# Mutating an antibody Fv against succinate dehydrogenase assembly factor 2

The starting design was an antibody Fv set against a surface of helices and loops on succinate dehydrogenase assembly factor 2 from Teredinibacter turnerae. All structures and binding effects described here were computed, not measured.

Target sequence: MDINRLRWASRRGMLELDLVLLPFLENHFHSLNAEDQRFFETLLECEDQDLFNWFLRKNLPDDENLRRIVTIILSHTGLQDGR

Starting design: VH: QVQLVQSGAEVKKPGSSVKVSCKASGYTISQYITHWVRQAPGQGLEWIGYIFLALGITEYNQKFKDKATITADESTNTAYMELSSLRSEDTAVYYCARFGYNRAYWGQGTLVTVSS VL: DIQMTQSPSTLSASVGDRVTITCSASSSVDFVHWYQQKPGKAPKLLIYTTDKLESGVPARFSGSGSGTEFTLTISSLQPDDFATYYCHQFSVSSSTFGQGTKVEVK

Folding the sequences together gives this model.
Amino acid sequence: MDINRLRWASRRGMLELDLVLLPFLENHFHSLNAEDQRFFETLLECEDQDLFNWFLRKNLPDDENLRRIVTIILSHTGLQDGR
Amino acid sequence: QVQLVQSGAEVKKPGSSVKVSCKASGYTISQYITHWVRQAPGQGLEWIGYIFLALGITEYNQKFKDKATITADESTNTAYMELSSLRSEDTAVYYCARFGYNRAYWGQGTLVTVSS
Amino acid sequence: DIQMTQSPSTLSASVGDRVTITCSASSSVDFVHWYQQKPGKAPKLLIYTTDKLESGVPARFSGSGSGTEFTLTISSLQPDDFATYYCHQFSVSSSTFGQGTKVEVK
């Protein structure tokens, strides 16, 4: 999996999302197991509106795989409650 | 509808400080980045910095890191920028803004005049 | 830090002229936004993400470019178009405006 392609897909043009996704990619993606790396790749295919709702409004996705990776990202960015 | 309303014009003496407010309506200010931009008379636009309260991030243009302090208050849905050690060259209109990829929202601007 | 340099700084033109304003970045940027500003007013977004018109912007405005070179074009200048134009880039670490291009009556 090409880091440059991931970096490109993580740049959403909405700076709020870029500030969540890009630091996670640079600092934590490579420490994920292969399954969670695939979930991150799948997450990047989602619409910006859904990503915004999941990260900034904390409305977790219904899909179990997306919910898992969103929760991991929130725990590293400090967006999760109780941080 | 999204709106940014700034505090009124200020006249200040050199060496003093000023705090400009930017009240957001139509959205929750902590969920979006609030930028500050200034424009000196007859000059171009200069980015000062931003705050993203949801992530606890503040970022500054290096030129302004010792001049400006950007904060926000979720309970009043208001962003602030404080300028310290004012000099005559700090005379400018100061804007708050929310930049999106397909929309931009600007406050009406706050004129800060620094004169003895 | 990314520098954004506009050319020209001032442009004298007549109604009906084709106007071209360029914006050069000191290093590669993903996209550029263009703003119009009239005296006493806040800037108004014209073009976002290099080549997309904001809602309500006349089709005579267009944007293009990539990498370090970006262009705003007004195909046939109208009286309402005499104003100052700024290019703008932003990223997680910076936000930079060009110095501006004033389009004035010839």

Numbering is sequential along each chain, and antibody residues are marked VH or VL. Target L15 and L19 formed a hydrophobic center, covered by VH I33, VH Y50 and VL V92. The VH I33 backbone hydrogen-bonded to target E16, while VH F52 lay against target E16, L19 and L56. Along the neighboring target loop, VH Y32 and Y101 touched M14, and VL D30 formed a salt bridge with R11.

Each mutant was compared with the baseline, the best design so far, beginning with this one.

## VH Y32L/L55Q and VL F31Y

Predicted affinity was lower for VH Y32L/L55Q with VL F31Y. In CDR-H1, leucine traded tyrosine's contacts with target M14 and F52 for E16 and L56. In CDR-H2, polar glutamine only grazed target L19 and L79, where leucine had packed. VL Y31 gained a hydrogen bond to the target R11 backbone, but VL F90 lost its own.

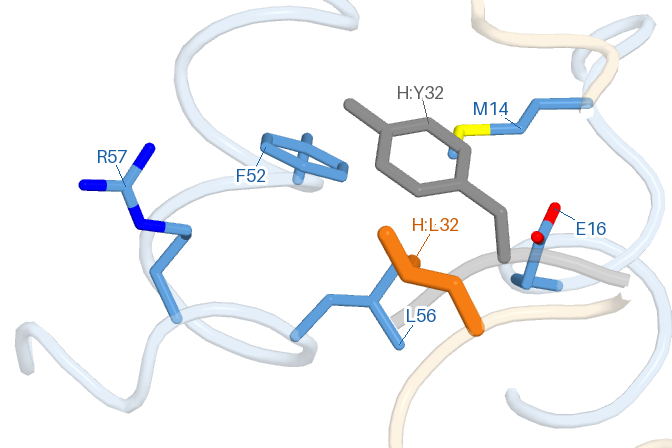
VH Y32L near target M14, E16, F52 and L56, with the old side chain gray, the new one orange and target residues blue. Throughout, dashed lines are the polar contacts of just the one model drawn; the text goes by what most predictions agree on, which may be fewer bonds.

## VH Y32N/I33E/L55I

VH Y32N/I33E/L55I was predicted to impair binding. The Fv adopted a different pose, with VH E33 pairing with target R11 instead of covering L15, E16 and L19. VH N32 kept target M14 but lost F52, and VH I55 merely brushed target L15. A charge probably suited the hydrophobic center poorly.

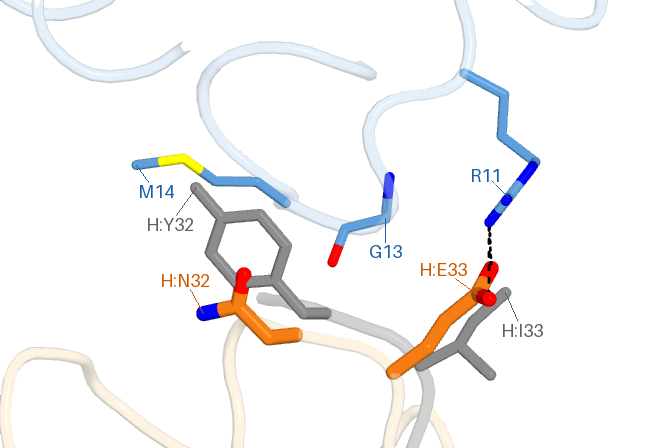
VH I33E/Y32N near target R11, G13 and M14, with the old binder laid onto the new pose.

## VH Q31K/I57T

VH Q31K/I57T had much lower predicted affinity. Lysine packed against target F52 and R83 and hydrogen-bonded to the L56 and R83 backbones, a region glutamine had scarcely engaged. Threonine lost a faint contact with target L19. These contacts did not explain the drop, though lysine may have been unwelcome near target arginines.

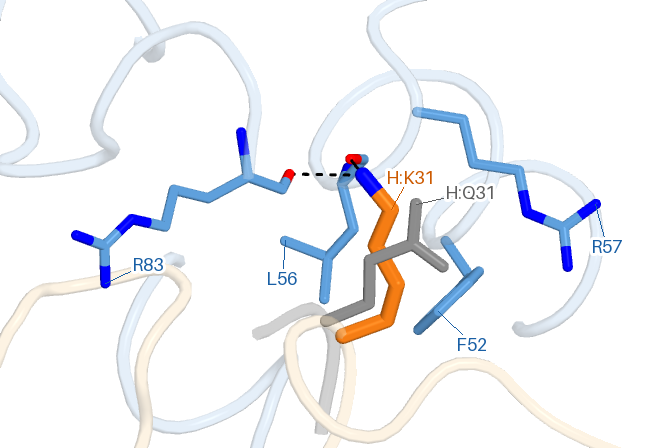
VH Q31K beside target F52, L56, R57 and R83.

## VH L55D/Y101K and VL D30T

Combining VH L55D/Y101K with VL D30T was predicted to impair binding severely. No reliable pose emerged. Charges replaced side chains that had packed on target L19, L79 and M14, and threonine could not form the salt bridge to target R11. Any of these could have contributed.

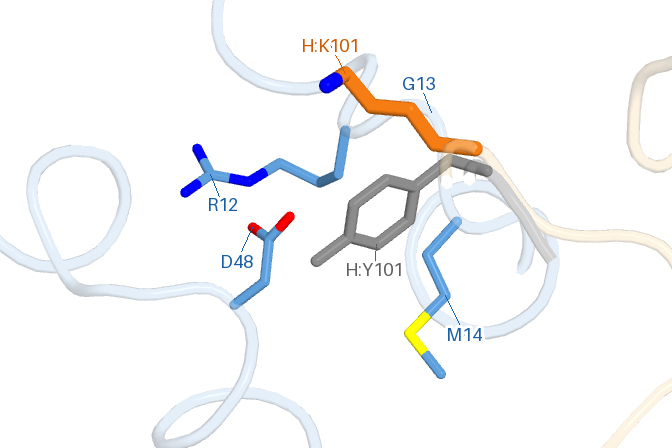
VH Y101K near target R12, G13, M14 and D48, with the mutant laid onto the baseline pose.

## VH Y32R/Y50L

Predicted affinity was far lower with VH Y32R/Y50L, and the Fv could not be placed confidently. The tyrosines had covered target M14, F52, L15 and L19, nonpolar surfaces that a charged arginine and a shorter leucine may have matched less well.

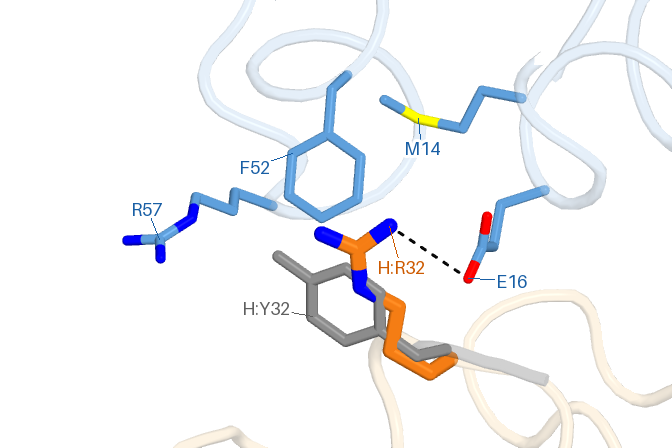
VH Y32R near target M14, E16, F52 and R57.

## VH L55Y and VL S91T

VH L55Y with VL S91T lowered predicted affinity. Tyrosine reached target V20, L56 and T77 and kept L79, but left L19. The CDR-L3 threonine, like serine, made only glancing contact. Wider reach may not have compensated for leaving the central leucine.

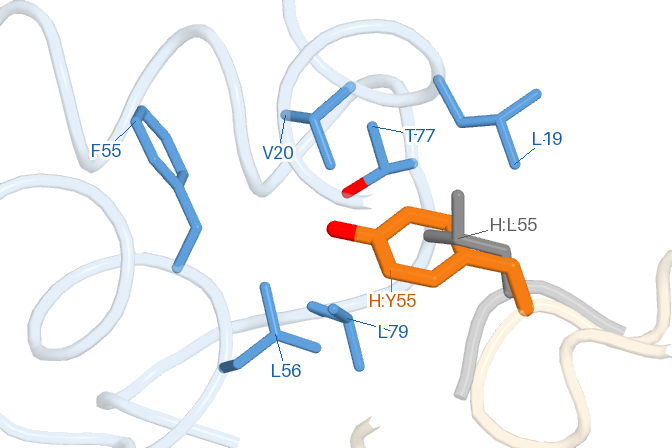
VH L55Y among target L19, V20, L56, T77 and L79.

## VH Y32K/Y50E

VH Y32K/Y50E was predicted to impair binding greatly. Its pose was uncertain. Both aromatic rings had given way to charges, which are costly to bury against residues such as target M14 and L19. Again, the two positions changed together, so neither could be singled out.

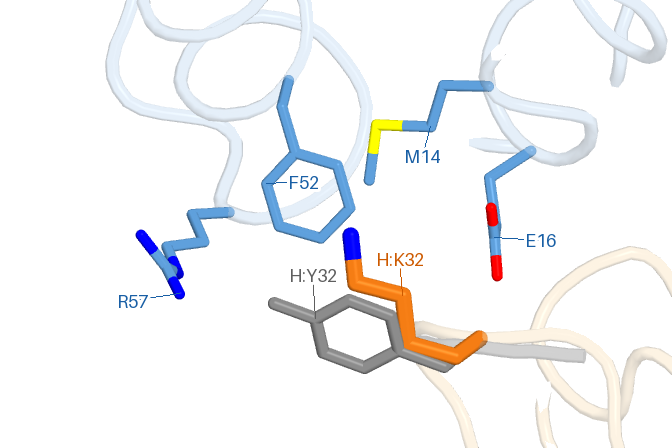
VH Y32K near target M14, E16, F52 and R57, with the mutant laid onto the baseline pose.

## VH Q31L and VL F31D

Predicted affinity was higher for VH Q31L with VL F31D, which became the baseline. Leucine packed against target L56 and R57, which glutamine had only skimmed. Aspartate gave up phenylalanine's contact with target G13, and VL F90 lost its backbone hydrogen bond to target R11. Better nonpolar packing plausibly helped, as might added negative charge near the target's arginine-bearing loop.

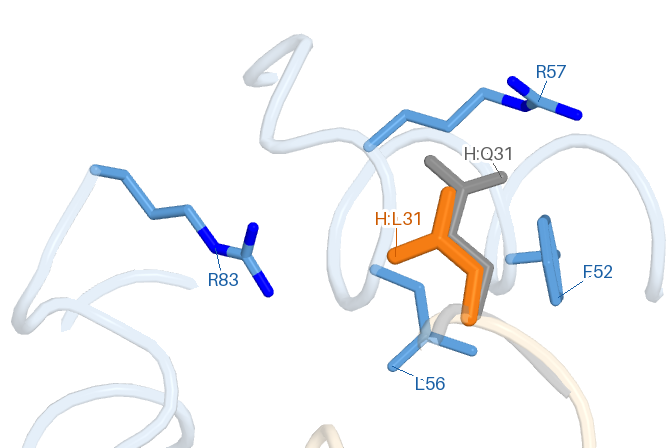
VH Q31L beside target F52, L56, R57 and R83.

## VH G100N and VL V92I

VH G100N with VL V92I left predicted affinity essentially unchanged, so the baseline stayed. VH position 100 made no lasting target contact either way, and isoleucine covered target L15, D18 and L19 just as valine had.

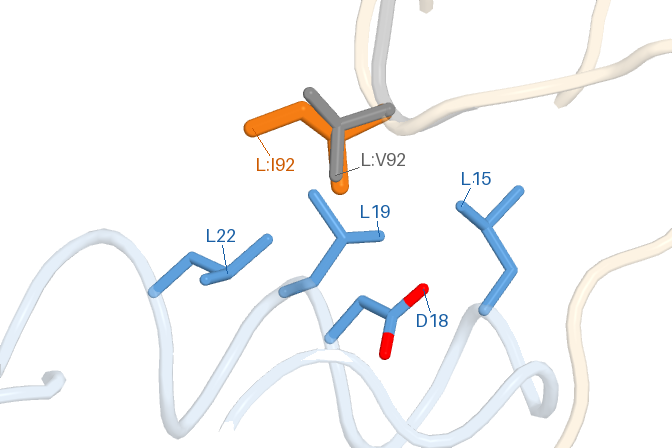
VL V92I near target L15, D18, L19 and L22.

## VH I33V and VL V92I/S95A

VH I33V with VL V92I/S95A was predicted to improve binding, and all three mutations were carried forward. Valine, a methyl group shorter, released target L19 but kept L15, E16 and the backbone hydrogen bond. VL I92 retained valine's partners, while VL position 95 stayed off the target. The contacts offered no clear explanation for the gain.

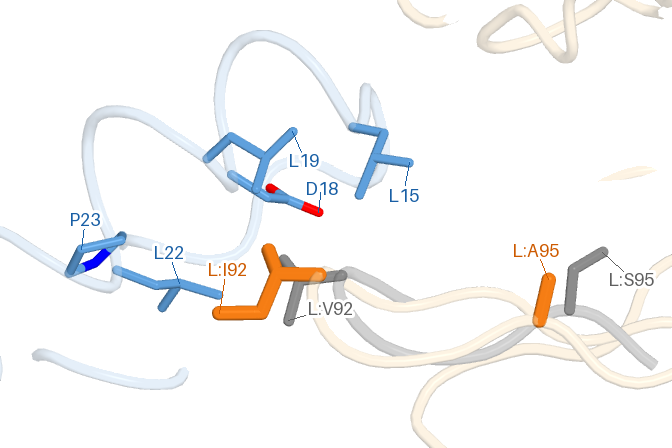
VL V92I/S95A with target L15, D18, L19, L22 and P23.

## VH F99L and VL F90L

Predicted affinity was higher with VH F99L and VL F90L, making this the new baseline. VL L90 kept phenylalanine's contact with target L15, which VH L99 now grazed. VH Y101 also gained target L15 and VH L31 gained target F52, although VH Y50 lost target L15 and L19. Removing two rings perhaps let the CDR3 loops settle more closely around target L15.

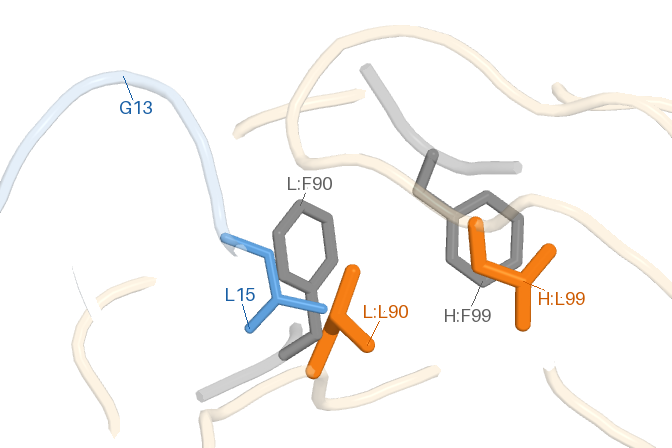
VL F90L and VH F99L near target G13 and L15.

## VH L55Y/Y101E

VH L55Y/Y101E gave much lower predicted affinity. VH Y101 had packed along target G13, M14, L15 and D18 and hydrogen-bonded to D18. Glutamate barely reached the loop and may have been repelled by that aspartate. VH Y55 gained a hydrogen bond to the target F55 backbone but again abandoned L19.

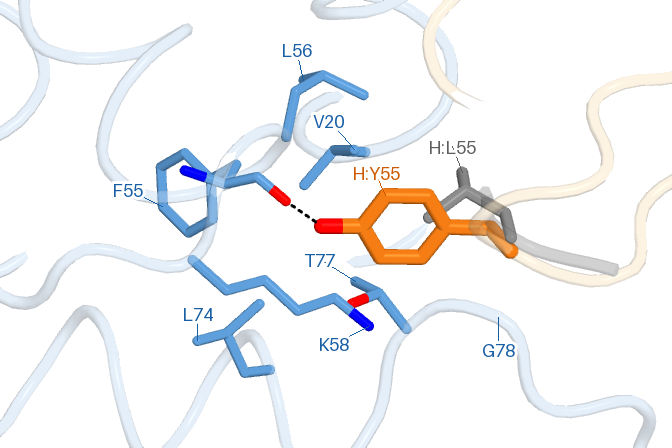
VH L55Y among target V20, F55, L56 and T77.

## VH F52A/L53D/Y101M

The VH F52A/L53D/Y101M mutant was predicted to impair binding. Alanine was too short to replace the ring's packing on target E16, L19 and L56, and methionine kept only target G13. VH position 53 remained out of contact, so lost packing at the other two sites seemed the likelier cause.

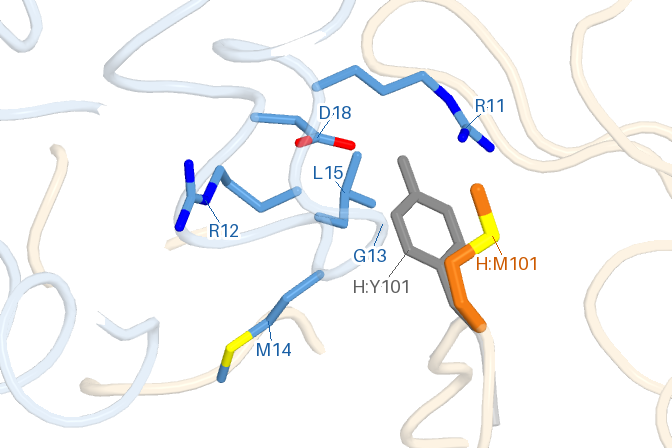
VH Y101M near target G13, M14, L15 and D18.

## VH F52D/A54Y

Predicted affinity fell steeply with VH F52D/A54Y. No dependable pose was found. Aspartate replaced a ring that had rested on acidic target E16 and hydrophobic L19 and L56, probably a poor match for all three. Tyrosine added bulk where alanine had brushed target L56.

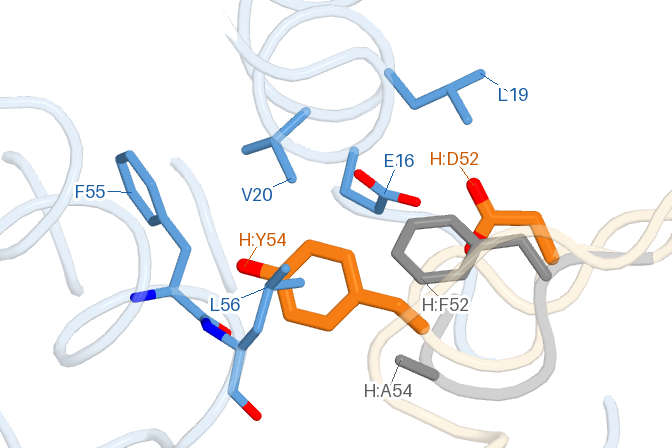
VH F52D/A54Y near target E16, L19 and L56, with the mutant laid onto the baseline pose.

## VH Y101P and VL D30N

Predicted affinity was about the same for VH Y101P with VL D30N, and the baseline was retained. Proline kept target G13 and M14 but lost L15 and D18, while VH Y50 regained target L15 and L19. Asparagine replaced the salt bridge to target R11 with a hydrogen bond and touched W8. These exchanges may have offset each other.

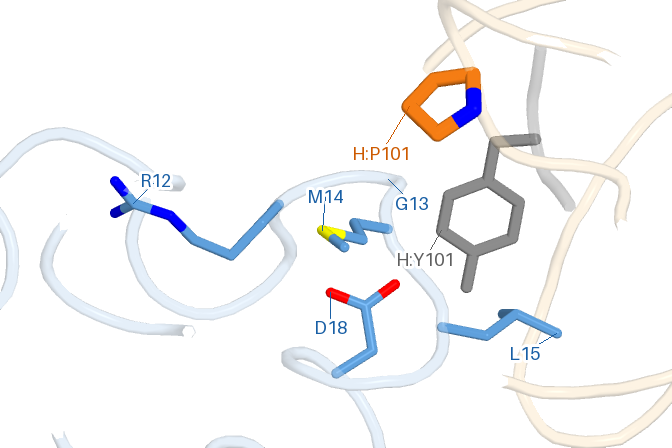
VH Y101P near target G13, M14, L15 and D18.

## VH V33I and VL L90F

Restoring two starting residues, through VH V33I and VL L90F, was predicted to impair binding sharply. Both larger side chains reached target L19, but VL I92 lost target D18 and L22. Crowding at the center may have outweighed a new salt bridge between VL D31 and target R11.

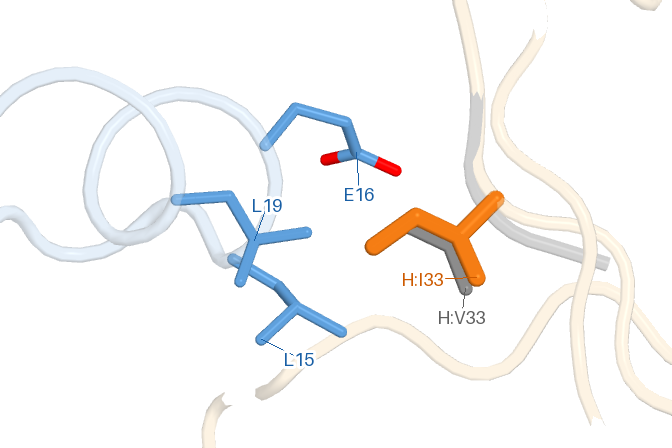
VH V33I beside target L15, E16 and L19.

## The final design

The best design carried VH Q31L/I33V/F99L and VL F31D/F90L/V92I/S95A. Its predicted affinity was far higher than that of the starting design, and its interface was modelled with confidence.

Final sequence: VH: QVQLVQSGAEVKKPGSSVKVSCKASGYTISLYVTHWVRQAPGQGLEWIGYIFLALGITEYNQKFKDKATITADESTNTAYMELSSLRSEDTAVYYCARLGYNRAYWGQGTLVTVSS VL: DIQMTQSPSTLSASVGDRVTITCSASSSVDDVHWYQQKPGKAPKLLIYTTDKLESGVPARFSGSGSGTEFTLTISSLQPDDFATYYCHQLSISSATFGQGTKVEVK

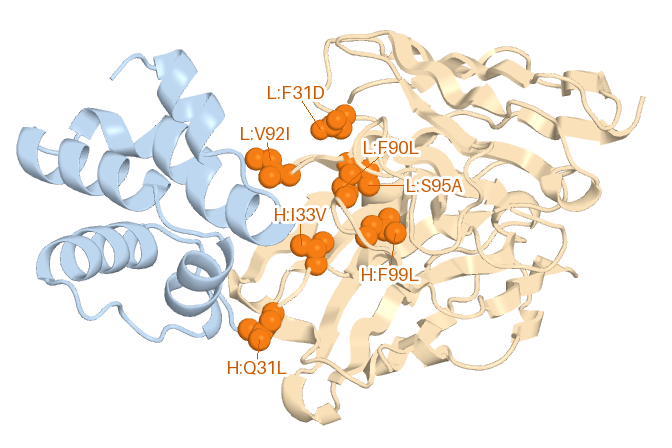
The whole final complex, with the target pale blue, the binder pale orange and side chains that differ from the start as orange spheres.

## What this target wants

The predictions favored compact hydrophobic residues around target L15: VH V33, with its backbone bonded to target E16, VH L99 and VL L90. Target L19 was best served by aromatic VH F52 and aliphatic VH L55 and VL I92, the last extending to target L22 and P23. VH L31 and Y32 supplied nonpolar cover for target F52, with VH L31 also reaching target L56.

Along the target loop, the predictions favored packing on G13 and M14 from VH position 101 and a polar partner for R11 at VL position 30. Tyrosine and aspartate filled those roles, though proline and asparagine together did about as well.

The changes to avoid were charges at VH positions 32, 33, 50, 52, 55 and 101, lysine at VH 31, loss of the VH F52 ring, tyrosine at VH 55, and renewed bulk at VH 33 and VL 90. Since every mutant combined mutations, these predicted preferences were inferred from combinations rather than established one position at a time.